Interviewer: The target is an ATP-binding protein from Streptomyces: MATHTAPEIQEMGCHDARAEVRAVVEAACRLRSGQARRFREDALLVAGELTSNAILHGGGLTRFNARIEDGSLLVQVSDRSMTAPHLVRHDPGLPGGFGWMITQRLASHVSVDIQPDGKTVTAVLALP

The starting binder is a nanobody: QVQLVESGGGLVQPGGSLRLSCAASGFTVGDSLMTWVRQAPGKGPEWIAVILSAGLTFRTDSTKGRFTISRDNAKNTLYLQMTSLKPEDTALYYCAKLVPFTVEPLYRGPGTQVTVSS

Structure prediction before any mutation:
């Protein structure tokens, strides 16, 4: 199965998404360069932000997909909210709440597709 | 064994400058999501700046561009350059390594005190 299966709601967790991003990036960046390791960490930051928004603000994570396409990592996250992503307040002492701005700066492209039953956010990160 | 040790704090007059250092061991700063946080007496912690694993930086608006995060990967050291210091900048400043996916502190140092007073 090349794409993430859309399982029953409430059972999709951040742990599954993190593992999938790590596996896809590691398969694409098999060389042990510092640049590849740094890309992996930044990709996890983006995936975490998209997933957290789906869970905390989107009514639950309904679909997750990570893949390599045309020299880029694509991360797609779907939830139940028809509201576009936005900046959220962060707790003092943590850089939370800036993840959307970080995602926009790291991704070469970010798109939001709003559907009758929710939305899908896609972030495209160029491989090093 | 992971260790973060801050230095460079002290007493400084308003308008002055300080450069804080955070020497790390047990992990590579240049591969890590790192941040500076301050905590003033009686207040909760406030993040100041973050540097991503690939080197892109972000900083809080509250310091109005006066504080700059940087790193020296050869020395495995994180820095915070502070300029135009004000009394409200008085706080304990500490560095931390964050977990990328959750953005939660994994390790932090004990901090260095910065006191801005006439």
């Amino acid at each position: 199965m090349a794409t993430h299966t859309a399982p029953e709601i409430q059972e999709m967790g951040c742990h599954d998404a993190r593992a999938e991003v790590r596996a896809v990036v590691e398969a694409a960046c098999r060389l042990r360069s510092g640049q590849a390791r740094r890309f992996r960490e930044d990709a996890l930051l983006v995936a975490g932000e998209l997933t957290s928004n789906a869970i905390l603000h989107g009514g639950g994570l309904t679909r997750f997909n990570a893949r390599i396409e045309d020299g880029s990592l694509l991360v797609q996250v779907s939830d139940r909210s028809m509201t576009a992503p936005h900046l959220v307040r962060h707790d003092p002492g943590l850089p939370g709440g800036f993840g959307w701005m970080i995602t926009q700066r790291l991704a070469s492209h970010v798109s939001v597709d709003i559907q009758p039953d929710g939305k899908t956010v896609t972030a495209v990160l160029a491989l090093p | 064994q992971v260790q973060l040790v801050e230095s460079g704090g002290g007493l400084v007059q308003p308008g002055g400058s300080l450069r804080l250092s955070c020497a790390a061991s047990g992990f590579t700063v240049g591969d890590s999501l790192m941040t500076w946080v301050r905590q003033a007496p009686g207040k909760g912690p406030e993040w100041i700046a973050v540097i991503l694993s690939a080197g892109l930086t972000f900083r809080t608006d509250s310091t109005k561009g006066r504080f700059t995060i940087s790193r020296d990967n050869a020395k495995n050291t994180l820095y915070l350059q502070m300029t135009s210091l004000k009394p409200e900048d008085t706080a304990l400043y500490y560095c931390a390594k964050l977990v990328p996916f959750t953005v939660e502190p994994l390790y932090r140092g004990p901090g260095t005190q910065v006191t801005v007073s006439s």

Where do they meet?

Designer: Mostly on the target's helices, around C14 to V21, R37 to T51 and F98 to L106, plus its G93 to G96 loop. Numbering runs sequentially along each chain, not by an antibody scheme. Every structure and change in binding here is a computed prediction, not an observation.

Interviewer: The first round swaps F101→N and V103→I in the binder's CDR3. What happens?

Designer: The pair is expected to hurt. Binder F101 lies against target C14, A17, R18, L44, A47, G48 and T51, and binder V103 against target P95. The variant has no reliable placement. Losing a large ring from that pocket is a plausible cause, but the swaps aren't separated.

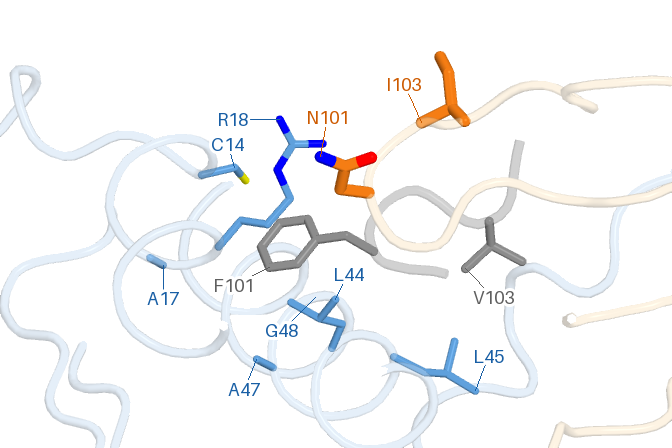
F101→N and V103→I overlaid on the starting pose near target A17, R18 and L44, with old side chains gray, new ones orange and target residues blue. Each close-up shows one of several predicted models, with close polar atoms joined by dashes; the discussion ignores those that don't recur across predictions.

Interviewer: What about D31→P in CDR1 with L52→F in CDR2?

Designer: That is expected to hurt badly, so the start remains the incumbent. Binder D31 forms a salt bridge with target R38, and binder L52 rests on target L45 and L106. Proline removes the charge and phenylalanine adds bulk, but the variant's position is too uncertain to say which matters.

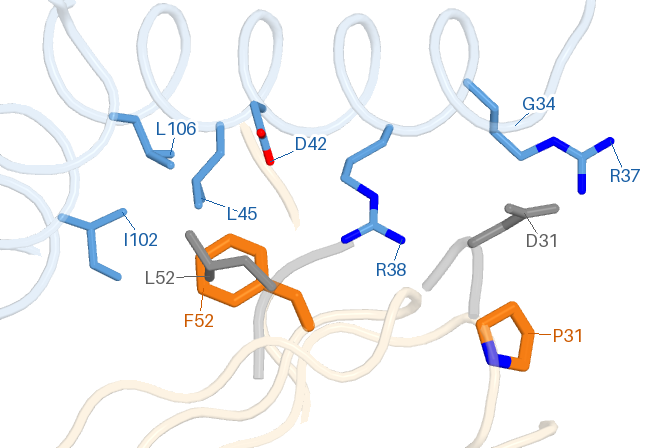
D31→P and L52→F with target R38, L45 and L106.

Interviewer: And V99→E with F101→W, both in CDR3?

Designer: Together they are expected to help greatly, and both enter the incumbent. Binder V99 has no lasting partner, whereas E99 makes a salt bridge with target R18. Tryptophan covers much the same pocket as phenylalanine. Either the charge pair or the larger ring could be responsible.

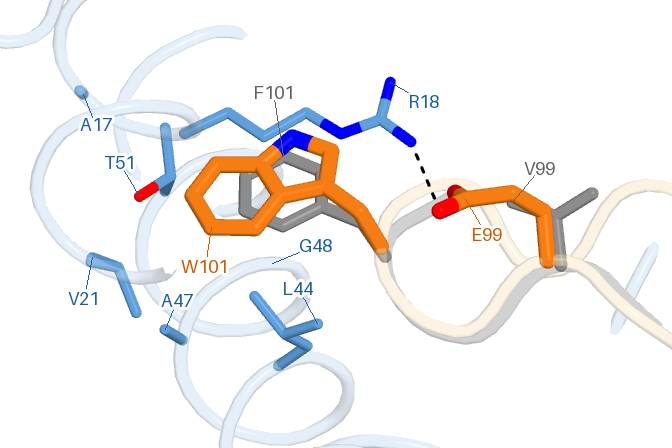
V99→E and F101→W with target R18, L44 and T51.

Interviewer: From there, D31→Q and W101→Y?

Designer: These are expected to hurt. Binder position 31 trades salt bridges with target R37 and R38 for glancing contact. Tyrosine stays in the pocket, hydrogen bonding to target T51 and the C14 backbone, but contacts with target L45 and D42 drop away elsewhere. The new bonds apparently don't cover the losses.

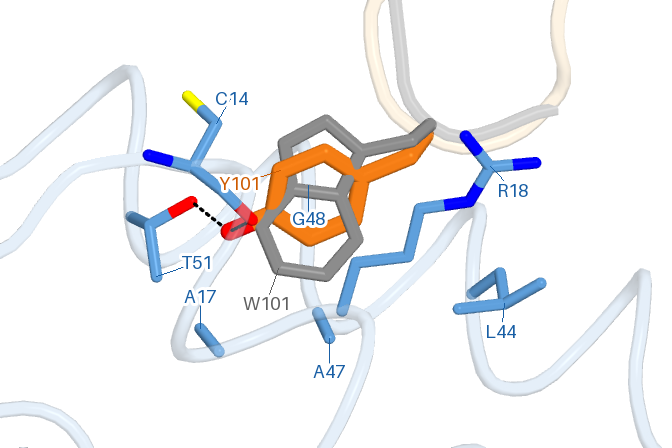
W101→Y with target C14, R18 and T51.

Interviewer: What does W101→T do alone?

Designer: It is expected to hurt severely. Binder W101 spans target residues from A17 to T51, and with threonine no dependable pose emerges. A small polar side chain probably leaves that pocket unfilled.

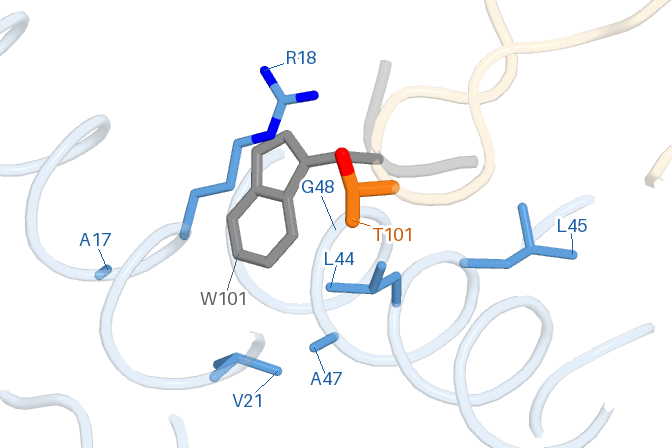
W101→T overlaid on the incumbent's pose near target A17, L44 and G48.

Interviewer: In CDR2, how do L52→F and A54→Y fare?

Designer: Expect them to hurt a lot. Binder F52 keeps target L45 and L106 but exchanges D42 and I102 for E41. Binder A54 bonds to target D42 through its backbone; tyrosine also bonds to D42 and leans on target R38. The nanobody shifts, and its D31 loses the bridge to R38, perhaps because two added rings crowd this surface.

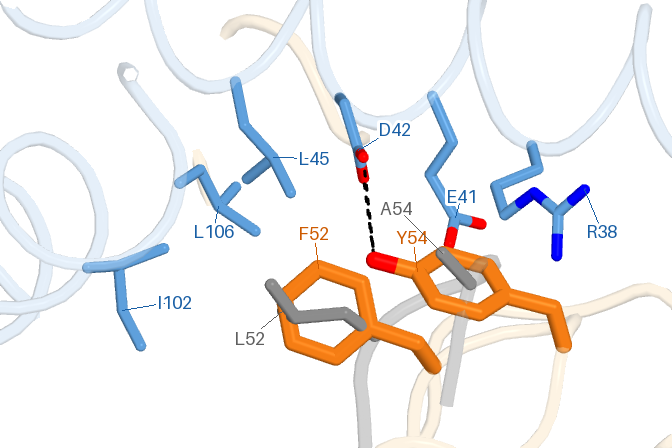
L52→F and A54→Y with target R38, D42 and L45.

Interviewer: Next, P100→I in CDR3?

Designer: This swap is expected to hurt. Both side chains touch target E41, L44 and L45, so the local contacts don't explain it. Elsewhere contacts rearrange, with binder L33 leaving target L45. Proline's rigidity may hold the loop in a useful shape.

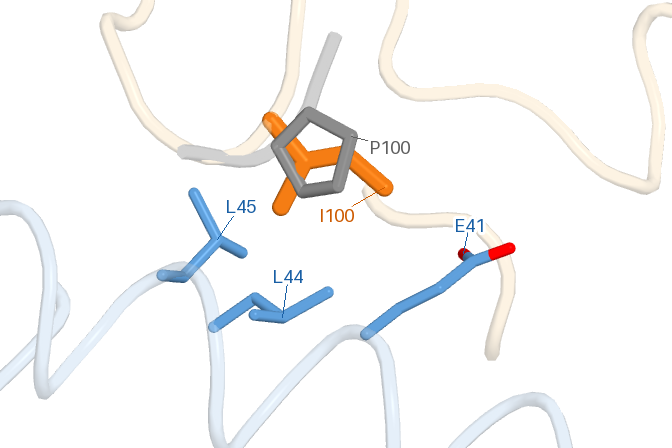
P100→I with target E41, L44 and L45.

Interviewer: And L52→H?

Designer: Histidine is expected to hurt. The binder's leucine reaches target D42, L45, I102 and L106. Histidine keeps L106 and hydrogen bonds to D42, but gives up the other two, while binder S53 and A54 lose their backbone bonds to D42. This largely greasy patch seems to prefer an aliphatic side chain.

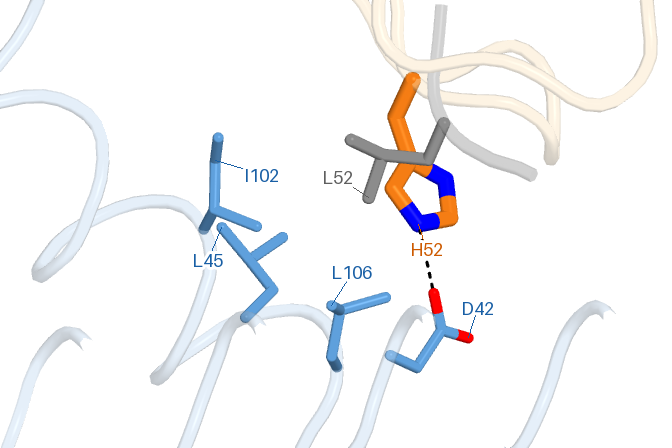
L52→H with target D42, L45, I102 and L106.

Interviewer: What about L33→K in CDR1 with F58→Y in CDR2?

Designer: The combination is expected to hurt heavily. Binder L33 sits on target L45, and binder F58 on target M101, I102 and R105. Both swaps bring polarity to mostly nonpolar contacts, but the variant can't be placed with confidence, and neither can be singled out.

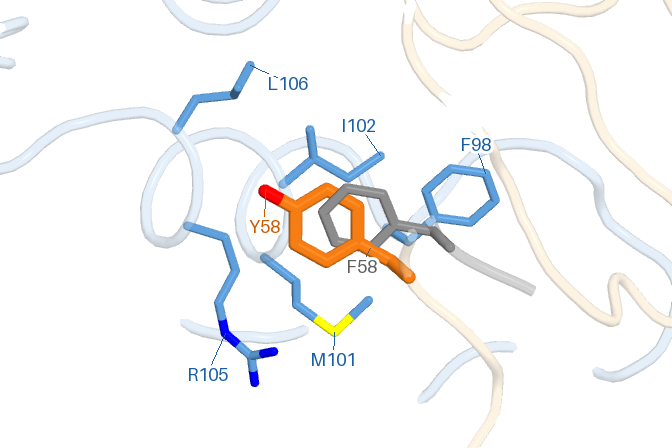
F58→Y with target M101, I102 and R105.

Interviewer: How does A54→S compare with the incumbent?

Designer: It is expected to help, and it is carried forward with E99 and W101. Serine only grazes target R38, and alanine's backbone bond to target D42 is gone. Meanwhile binder S53 switches from D42 to target E41, bonding through both backbone and side chain. That rearrangement may be the benefit, even though binder D31 loses its bridge to R38.

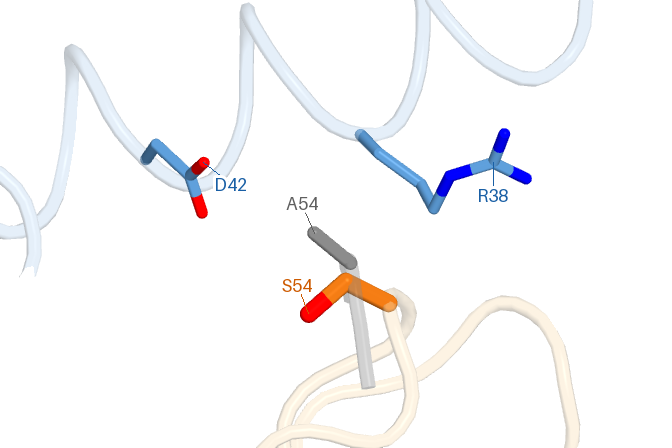
A54→S with target R38 and D42.

Interviewer: Then R59→E, in CDR2?

Designer: Reversing that charge is expected to hurt. Arginine brushes target F98 and M101, and glutamate only F98. Such faint contacts offer little explanation.

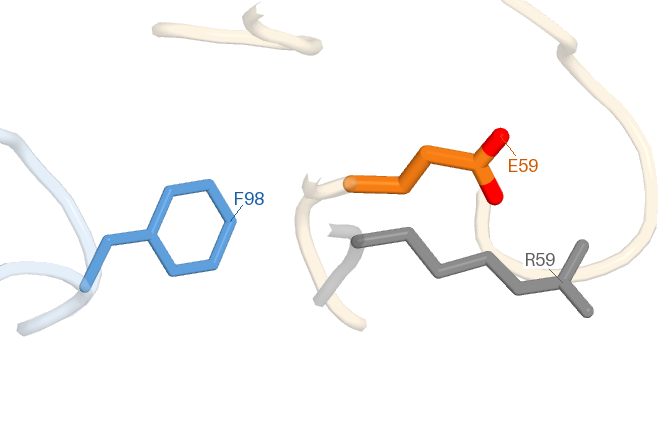
R59→E with target F98.

Interviewer: What if W101→F restores the original ring?

Designer: No real change is expected, so the incumbent keeps tryptophan. Phenylalanine loses target C14 and A17 but holds R18, L44, A47, G48 and T51. Either ring seems sufficient, which suggests that binder E99 supplies most of the gain in the third round.

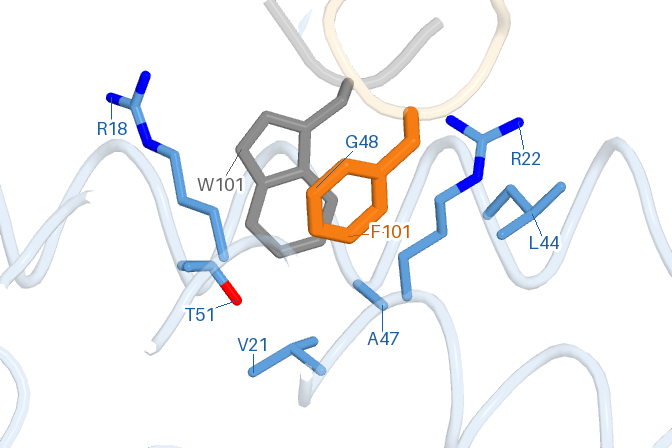
W101→F with target R18, L44 and T51.

Interviewer: And F58→D together with R59→I?

Designer: They are expected to hurt sharply. The binder's ring at 58 covers target M101, I102 and R105, whereas aspartate meets only target F98. Binder position 59 loses its light contacts, and binder S53 its bonds to target E41. Replacing a ring with a short acid likely leaves the hydrophobic patch poorly covered.

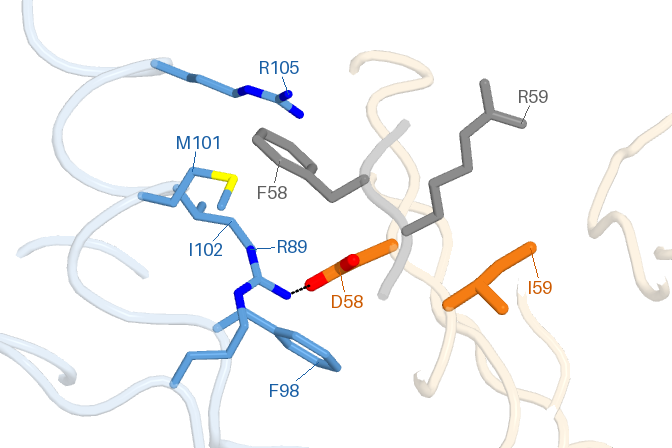
F58→D and R59→I with target F98, M101, I102 and R105.

Interviewer: Back in CDR3, V103→R?

Designer: That one is expected to hurt. Valine and arginine both contact target G96, but binder P100 comes off target L44, and binder S53 loses its backbone bond to target E41. The long, charged side chain may disturb how the nanobody sits.

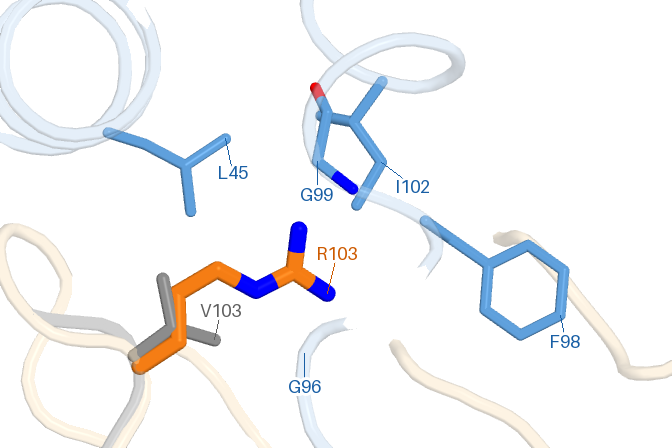
V103→R with target L45, G96 and F98.

Interviewer: What about R59→I by itself?

Designer: It is expected to be about neutral, and the incumbent stands. Isoleucine skims target F98 much as arginine does. That points to F58→D as the damaging half of the earlier pair.

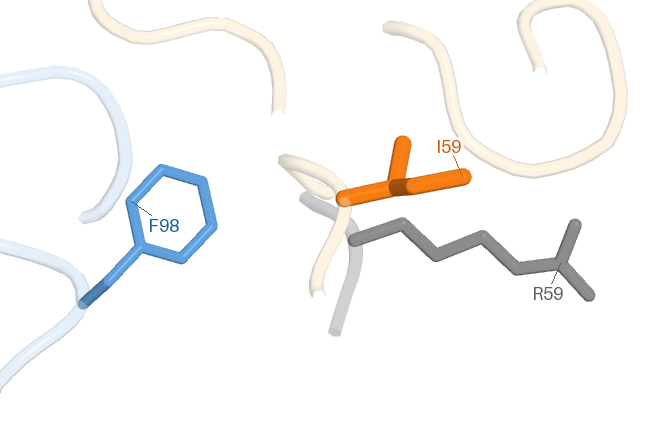
R59→I with target F98.

Interviewer: And S32→R in CDR1 with L56→K in CDR2?

Designer: Those swaps are expected to hurt. Binder S32 lightly touches target E41, while arginine lands near the like charge of target R37. Binder L56 lies along target R105, whereas lysine only grazes target L106. Repulsion and lost packing could both contribute.

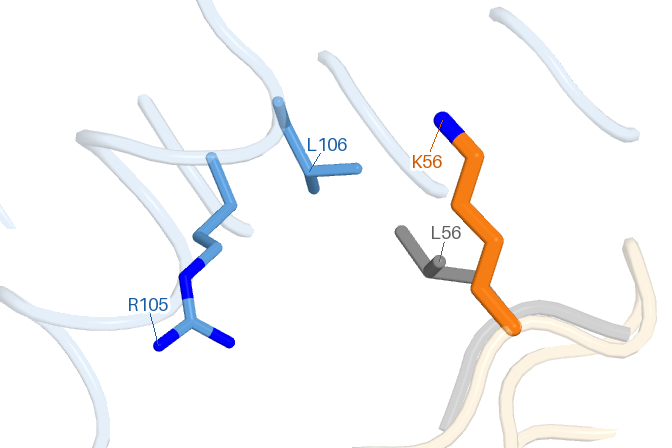
L56→K with target R105 and L106.

Interviewer: Which design comes out best overall?

Designer: The one carrying A54→S, V99→E and F101→W. It is predicted to bind far better than the start, with a confidently modelled interface. Its sequence is: QVQLVESGGGLVQPGGSLRLSCAASGFTVGDSLMTWVRQAPGKGPEWIAVILSSGLTFRTDSTKGRFTISRDNAKNTLYLQMTSLKPEDTALYYCAKLEPWTVEPLYRGPGTQVTVSS

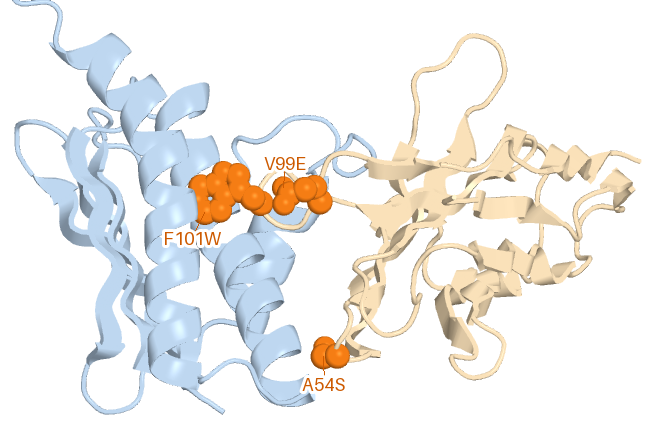
The whole final complex, with the target pale blue, the binder pale orange and the side chains changed by A54→S, V99→E and F101→W as orange spheres.

Interviewer: So what does this target want from a binder?

Designer: The predictions favor tryptophan or phenylalanine at binder 101, filling the pocket around target L44, A47 and G48, with proline at 100 and glutamate at 99 to pair with target R18. They favor hydrophobic cover nearby: binder L33 and L52 on target L45, binder F58 on target M101, I102 and R105, and the binder's framework W47 on the target's G93 to P95 loop. Among polar contacts, they favor binder D31 beside target R37 and binder S53 bonded to target E41, with a small serine next door at 54.

They disfavor small polar residues at binder 101, aromatic rings at 52, acids at 58 or 59, and arginine at 103. Added positive charge facing target R37 and R105 also looks unfavorable, though those two swaps appear only together.